The target is a TIGR00725 family protein from Prolixibacter, with this sequence: MKTIIGIMGPGESAGKEVCAFAEATGAALAKAGYVVLSGGRAEGVMQAAMKGAAKAGGLTVGILPGSDKKGMSEYVEIPVFTGIGHARNAVNVLSSEVVVAIGLGPGTSSEVSMAIKMKKPVILACMDEPDVQFFSRLGEVVAAGTPEDIVTFIRYKCNQNAHI

The binder is a 117-residue nanobody, which starts as: QVQLVESGGGLVQAGDSLRLSCAASGRGGIIIALGWFRQAPGKERERVASISNVRRSIDYADSVKGRFTISRDNAKRTLYLQMNTLKPEDTAVYYCAARDVRDNRYWGQGTQVTVSS

Predicted complex (target, then binder):
Amino acid sequence: MKTIIGIMGPGESAGKEVCAFAEATGAALAKAGYVVLSGGRAEGVMQAAMKGAAKAGGLTVGILPGSDKKGMSEYVEIPVFTGIGHARNAVNVLSSEVVVAIGLGPGTSSEVSMAIKMKKPVILACMDEPDVQFFSRLGEVVAAGTPEDIVTFIRYKCNQNAHI
Amino acid sequence: QVQLVESGGGLVQAGDSLRLSCAASGRGGIIIALGWFRQAPGKERERVASISNVRRSIDYADSVKGRFTISRDNAKRTLYLQMNTLKPEDTAVYYCAARDVRDNRYWGQGTQVTVSS
Repeated sequence: MKTIIGIMGPGESAGKEVCAFAEATGAALAKAGYVVLSGGRAEGVMQAAMKGAAKAGGLTVGILPGSDKKGMSEYVEIPVFTGIGHARNAVNVLSSEVVVAIGLGPGTSSEVSMAIKMKKPVILACMDEPDVQFFSRLGEVVAAGTPEDIVTFIRYKCNQNAHI
Repeated sequence: QVQLVESGGGLVQAGDSLRLSCAASGRGGIIIALGWFRQAPGKERERVASISNVRRSIDYADSVKGRFTISRDNAKRTLYLQMNTLKPEDTAVYYCAARDVRDNRYWGQGTQVTVSS
């Protein structure tokens, strides 16, 4: 069974640096052999992550809010049409073995909070220290500064324990 | 770089309790493991207790099981060691340690614990 890593992040409000980080992360995860999952829309972090993963030869899964391909990223290989709108964010979290949140917005915040509640591993990137501290009070999260650190941490989570 | 500062050591009598704290500051890679080590005079540094951030597992040296408890507060970036039923054999310098995802290892300067009979 292939390991699915979910990338969450803001859509239209995502800045250029956040999108560049998301693209590099999608590529790094794909190169490491992971399936990359997102909300599948052609905007912001979703588009950037799917693009990075697809261009690196990875398998991409998009969990779409609607019933058809309208607004879907061209880089989604396997679309899943839920028809449940914003509620599909729960499907993103449940389908991910690890949740990687890149940047912060209302949708992303809801996905991080659900991941914490569901005891999913959570990696935060491109977030200000106060926001990282907020989620740290709610549960176990880690903050990453590079796509390479994200991939390495996921390998530890999926394949081995870390010893002091 | 991550800096670790221990506190809470001191001189106590056998049977007493102490609580050590380790405050983390600075920036590094993702911390994947945290722990307490100790070094008695003339002996090698030994692991006392550790936490894996990966599996969220806790491990203790046999000599301290049931007496010591490791814990952490992620929001405060602080690691604790609760040491109960202290014995003269627990006399050592206690070090806080961390390992990040890039395999860098960080050590505190140590805090002395002395247990008299």

The site lies at the target's C-terminal end. It includes Glu140 in a loop, Val142 and Ala144 on a strand, a helix bearing Asp149, Thr152, Phe153, Tyr156 and Lys157, and a tail running from Gln160 to Ile164. Numbering is sequential along each chain and follows no antibody scheme, so any residue numbered above 117 belongs to the target.

Every structure here, and every gain, loss or lack of change, is a computed estimate and not a measurement. Each variant is built from and compared with the reference, the best design so far.

Problem: Binder Ile30, in CDR1, rests against target Val142, Ala144, Asp149 and Phe153. What does I30Y do?

Solution: The variant ranks far lower than the starting design and is dropped. It has no reliably predicted bound position, so its contacts are unknown. Tyrosine may be too bulky for this mostly nonpolar patch between strand and helix.

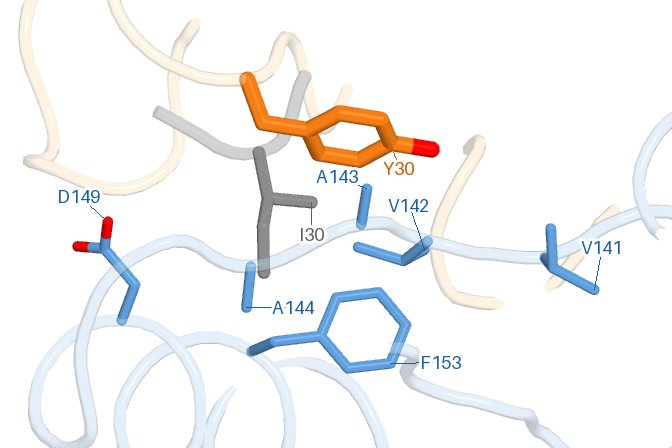
I30Y near target Val142, Ala144, Asp149 and Phe153, with the old side chain in gray, the new one in orange and target residues in blue. Each close-up shows one of several predicted models, with close polar atoms joined by dashes; the text follows the consensus of the predictions, so the two can differ.

Problem: Binder Ala33, in CDR1, touches target Ile164, while Arg102, in CDR3, forms a salt bridge with target Asp149. How does A33V/R102H fare?

Solution: It is a far poorer predicted binder, with no dependable placement on the target, and the reference stands. Valine could crowd Ile164, and a shorter, mostly neutral histidine would probably give up the salt bridge.

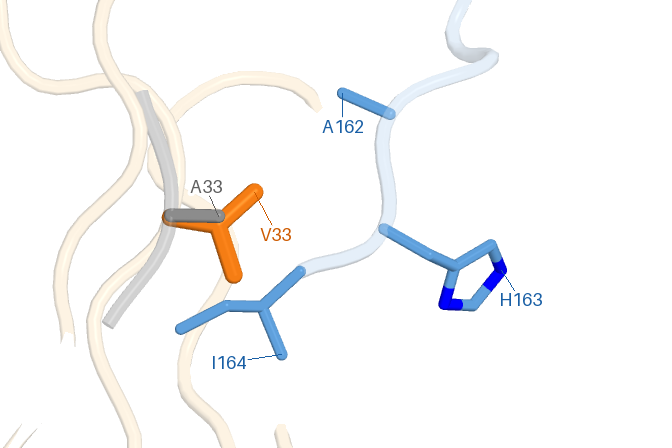
A33V beside target Ala162, His163 and Ile164.

Problem: In CDR2, binder Arg56 lies against target Glu140 and close to target Lys157. What follows from R56N?

Solution: This variant ranks higher and becomes the reference. Asn56 still touches Glu140, so the likely benefit is the removal of a positive charge that repels Lys157.

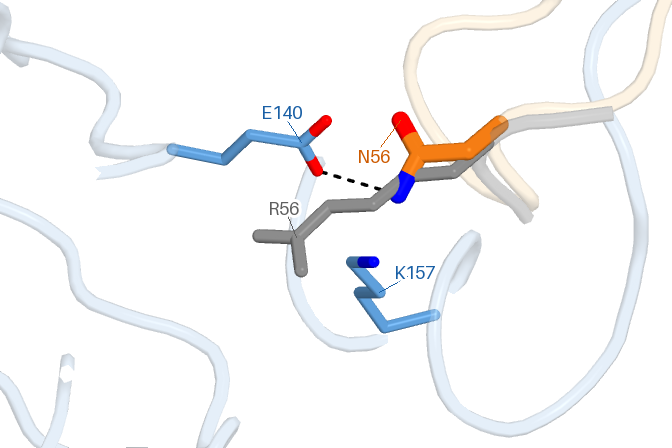
R56N with target Glu140 and Lys157.

Problem: Binder Val54, in CDR2, contacts target Tyr156, Lys157 and Ala162, and its backbone hydrogen-bonds to Lys157. How does V54I compare?

Solution: It ranks about the same, so valine stays. Ile54 keeps those interactions and reaches target Phe153 and Gln160, while binder Asn53 gains a backbone hydrogen bond to Lys157. The added contacts bring no clear predicted benefit.

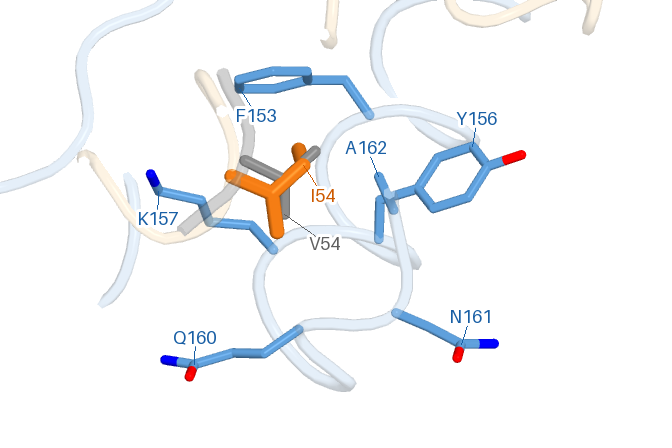
V54I among target Phe153, Tyr156, Lys157, Gln160 and Ala162.

Problem: Binder Ile30 meets target Val142, Ala144, Asp149 and Phe153, and nearby Ile32 meets Phe153, Tyr156 and Ala162. What is the effect of I30L/I32T?

Solution: The pair ranks far lower and is discarded. No trustworthy complex emerges. Leucine branches differently and threonine is smaller and more polar, so either might spoil the hydrophobic fit of CDR1.

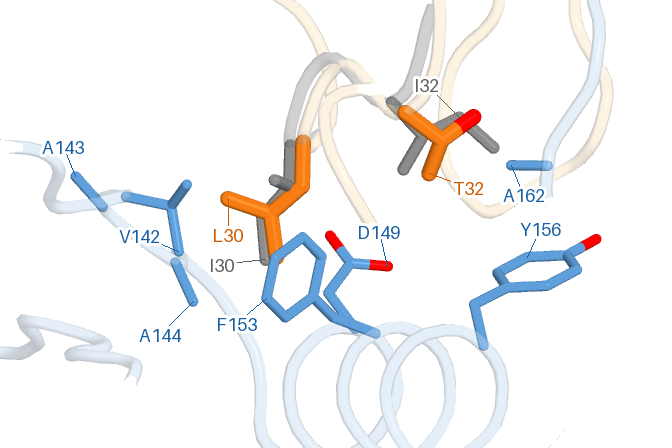
I30L/I32T facing target Val142, Ala144, Phe153, Tyr156 and Ala162.

Problem: Binder Asn53, in CDR2, only grazes target Lys157, and Arg105, in CDR3, grazes His163 and Ile164. Where does N53L/R105P rank?

Solution: It ranks lower, leaving the reference unchanged. Leu53 remains peripheral and Pro105 makes no lasting contact. Binder Arg47 and Ser50 come off target Ile164, and Arg99 loses its hydrogen bond to Tyr156. Proline's restricted backbone may reshape CDR3, though its effect is not isolated.

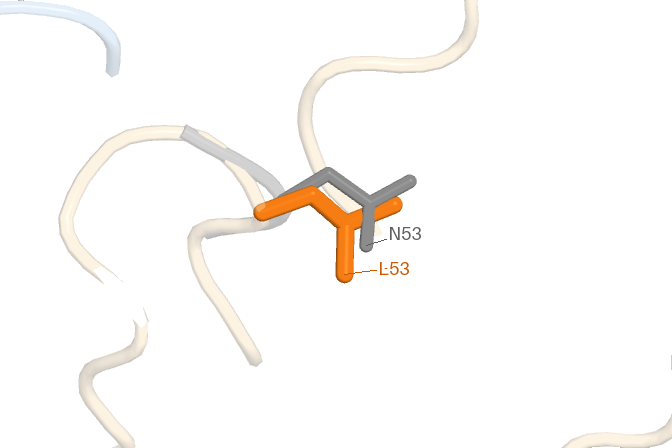
N53L, with no target residue near enough to be drawn.

Problem: Binder Arg55, in CDR2, leans on target Asn161, with Asn53 at the fringe of Lys157. What happens with N53L/R55N?

Solution: The result is a better predicted binder, and both substitutions join R56N in the reference. Asn55 hydrogen-bonds to the backbone of target Gln160, which binder Val54 now touches too, although Arg47 leaves Ile164. Leu53 still hardly meets the target. The new hydrogen bond is a plausible cause, but neither substitution is tested alone.

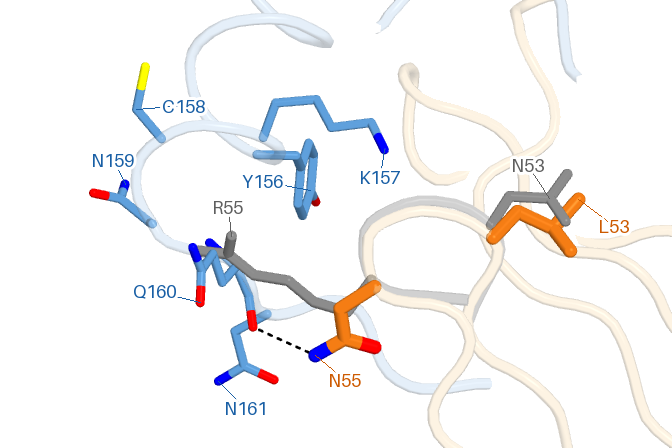
N53L/R55N along the target stretch from Tyr156 to Asn161.

Problem: Binder Arg102 both rests on target Asp149 and pairs with its charge. What does R102K do?

Solution: The variant ranks lower, and arginine is retained. Lys102 touches Asp149 but forms no salt bridge. Positive charge alone seems insufficient, perhaps because the pairing needs arginine's reach and its broad guanidinium group.

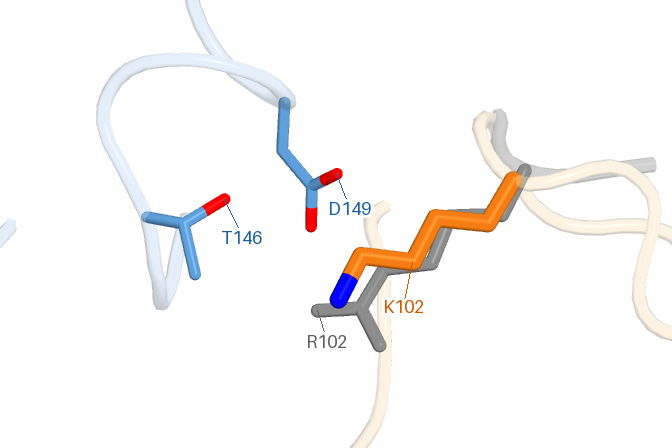
R102K next to target Thr146 and Asp149.

Problem: In CDR1, binder Ala33 sits against target Ile164, which Leu34 only brushes. How does A33S/L34D compare?

Solution: It ranks far lower and is not kept. Ser33 holds the Ile164 contact, but Asp34 has no stable partner on the target. Binder Val54 loses Gln160, and Arg99 loses its hydrogen bond to Tyr156. Position 34 usually points into a nanobody's core, so a charge there may disturb the support for the loops.

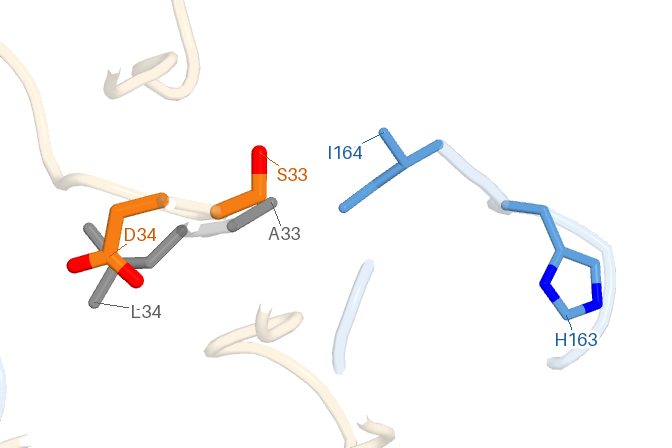
A33S/L34D near target His163 and Ile164.

Problem: Binder Ser50, in CDR2, borders target Ile164, and Arg102 pairs with Asp149. What comes of S50D/R102E?

Solution: This is a far poorer predicted binder whose bound arrangement is uncertain, so the reference holds. Glu102 would face a like charge in Asp149, and Asp50 would put a carboxylate beside a hydrophobic side chain. Either could be costly.

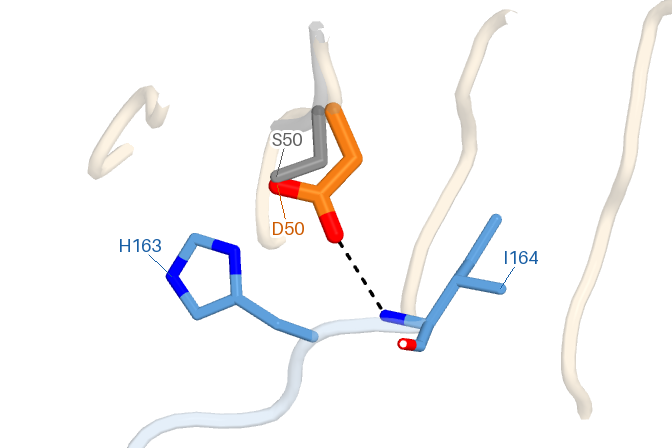
S50D beside target His163 and Ile164.

Problem: Binder Arg27, in CDR1, makes a salt bridge with target Glu129. Val101, in CDR3, nestles among target Asp149, Thr152, Phe153 and Tyr156. How does R27N/V101P fare?

Solution: It ranks far below the reference and is set aside, with no convincing position on the target. Asparagine removes the charge for the salt bridge, and proline may bend CDR3 away from the helix. Their shares cannot be separated.

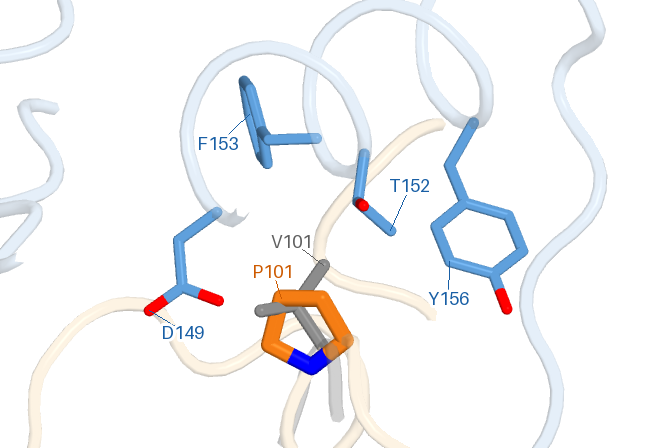
V101P against target Asp149, Thr152, Phe153 and Tyr156.

Problem: Binder Ala98, in CDR3, lightly touches target Ile164, while Val101 occupies the helix face from Asp149 to Tyr156. What about A98D/V101F?

Solution: The variant ranks far lower, and neither substitution is adopted. Its complex is too uncertain to supply contacts. Phenylalanine might overfill the space that valine occupies, and aspartate might unsettle the base of CDR3.

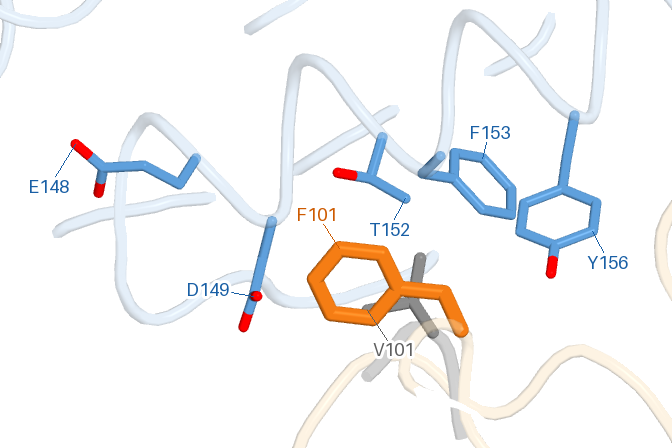
V101F, laid onto the earlier design's pose, with target Asp149, Thr152, Phe153 and Tyr156.

Problem: Binder Ile32 contacts target Phe153, Tyr156 and Ala162, Ser50 touches Ile164, and Asn56 now hydrogen-bonds to Glu140. Where does I32F/S50L/N56A rank?

Solution: It ranks far lower and is dropped. No reliable binding mode is predicted. The two larger side chains could crowd the target's helix and tail, while alanine has no side-chain group to bond with Glu140.

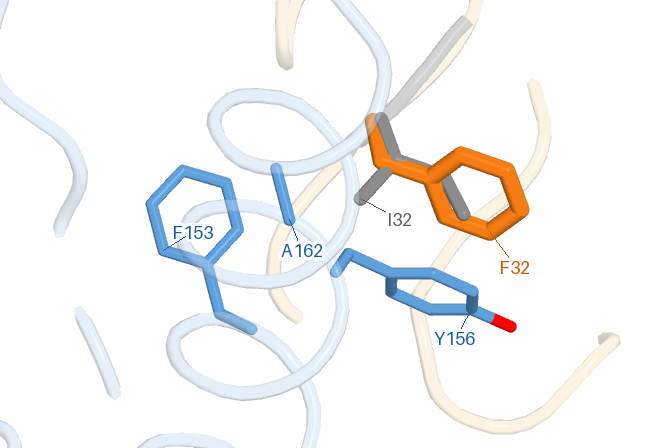
I32F near target Phe153, Tyr156 and Ala162.

Problem: Binder Ala33 still rests on target Ile164, with Leu34 just within reach of it. What is the effect of A33N/L34E?

Solution: A poorer predicted binder results, so the reference stays. Neither new residue holds a consistent target contact. Binder Phe37 and Ser50 also lose Ile164, and Ile32 loses Ala162. The larger polar residue at 33, the charge at 34, or both may displace the target's tail.

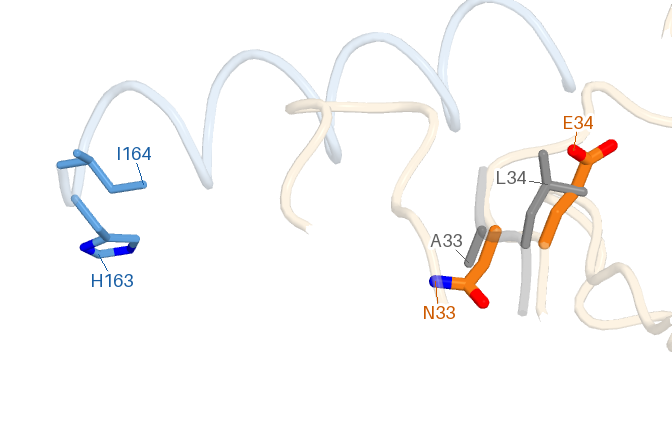
A33N/L34E with target His163 and Ile164.

Problem: Binder Val54 contacts target Tyr156, Lys157, Gln160 and Ala162, and Asn56 hydrogen-bonds to Glu140. What happens with V54I/N56Y?

Solution: The pair ranks higher and is carried into the reference. Ile54 adds target Phe153, trades Gln160 for Asn161 and keeps the backbone hydrogen bond to Lys157. Tyr56 lies against Glu140 without the former hydrogen bond, perhaps offering a broad surface free of arginine's charge. V54I alone is neutral in the earlier reference, which points to tyrosine or the combination, although CDR2 has changed since then.

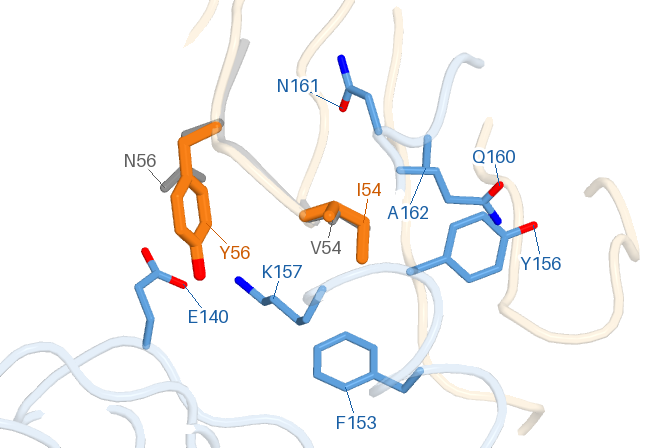
V54I/N56Y amid target Glu140, Phe153, Tyr156, Lys157, Asn161 and Ala162.

Problem: Binder Ile54 now touches target Phe153, Tyr156, Lys157, Asn161 and Ala162. How does I54L compare?

Solution: Leucine ranks lower, so isoleucine remains. Most contacts survive, but the one with Asn161 goes, as does a hydrogen bond from binder Ser52 to the backbone of target Ala162. Branching close to the backbone, which valine and isoleucine share, may suit this spot.

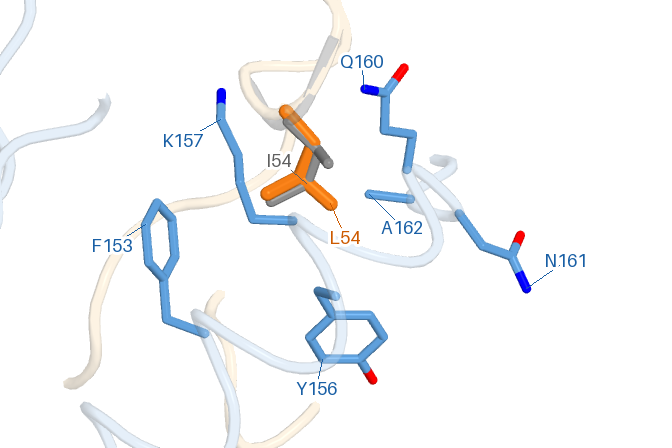
I54L among target Phe153, Tyr156, Lys157, Asn161 and Ala162.

Problem: In CDR1, binder Gly29 skims target Asp149 and Leu34 skims Ile164. Ile58, in CDR2, has no regular target contact. What does G29P/L34A/I58T do?

Solution: It gives a better predicted binder, and all three substitutions enter the reference. These positions are no more engaged than before. Binder Asn74 gains contact with target Glu140, while Arg27 loses its salt bridge to Glu129, Ile30 loses Asp149 and Ile32 loses Phe153. The contacts do not explain the gain, though a change in the shape or stiffness of CDR1 might.

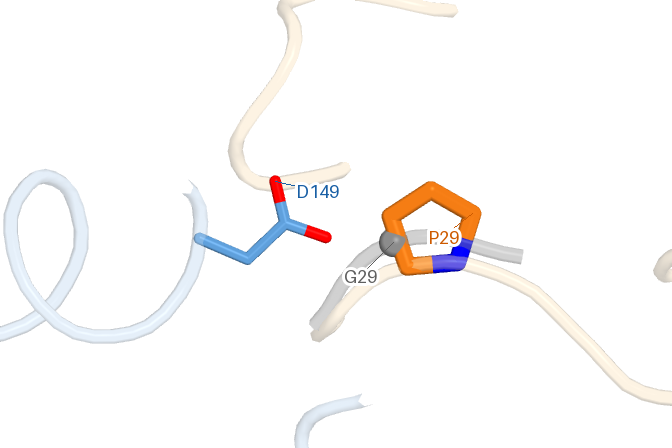
G29P beside target Asp149.

Problem: Binder Ile30 lies on target Val142, Ala144 and Phe153, and Ala33 on His163 and Ile164. How does I30V/A33G fare?

Solution: It ranks lower and is not adopted. Val30 keeps the same partners, but Gly33 scarcely reaches the tail. Binder Ser50 loses Ile164, although Arg99 gains it and Ile32 regains Phe153. Each substitution removes a carbon, which may loosen the fit, and glycine may also make the backbone more flexible.

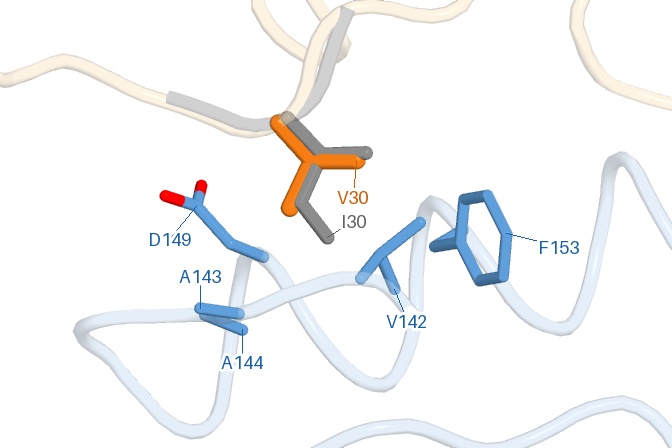
I30V facing target Val142, Ala144 and Phe153.

The best design overall carries G29P/L34A/N53L/V54I/R55N/R56Y/I58T. It ranks far higher than the start, and its interface is predicted with confidence. Its sequence is: QVQLVESGGGLVQAGDSLRLSCAASGRGPIIIAAGWFRQAPGKERERVASISLINYSTDYADSVKGRFTISRDNAKRTLYLQMNTLKPEDTAVYYCAARDVRDNRYWGQGTQVTVSS

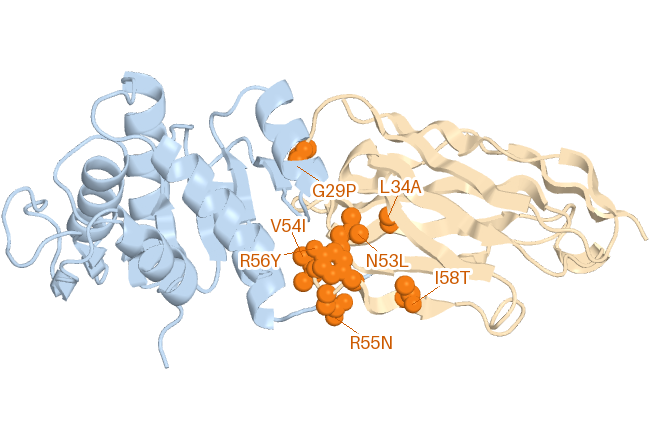
The whole final complex, with the target in pale blue, the binder in pale orange and the side chains that differ from the start as orange spheres.

The predictions favor medium-sized, branched hydrophobic side chains against the target's strand and helix: binder Ile30 on Val142, Ala144 and Phe153, and Ile32, Ile54 and Val101 around Tyr156. Target Ile164 is accommodated by the binder's small Ala33, Ser50 and Ala97, together with Phe37.

Around this core, they favor binder Arg102 paired with target Asp149, and uncharged residues at 55 and 56, with Asn55 bonding to the Gln160 backbone and Tyr56 lying on Glu140. The best design also keeps binder Arg72 paired with Glu140 and Arg99 bonded to Tyr156 and the His163 backbone, though neither position is varied.

The predictions argue against tyrosine at binder position 30, leucine at 54, arginine at 56 and lysine at 102, each compared through a single substitution. With less certainty, because the substitutions come in groups, they also disfavor resizing the side chains at 30, 32 and 33, placing acids at 34, 50, 98 or 102, and putting proline or an aromatic ring at 101.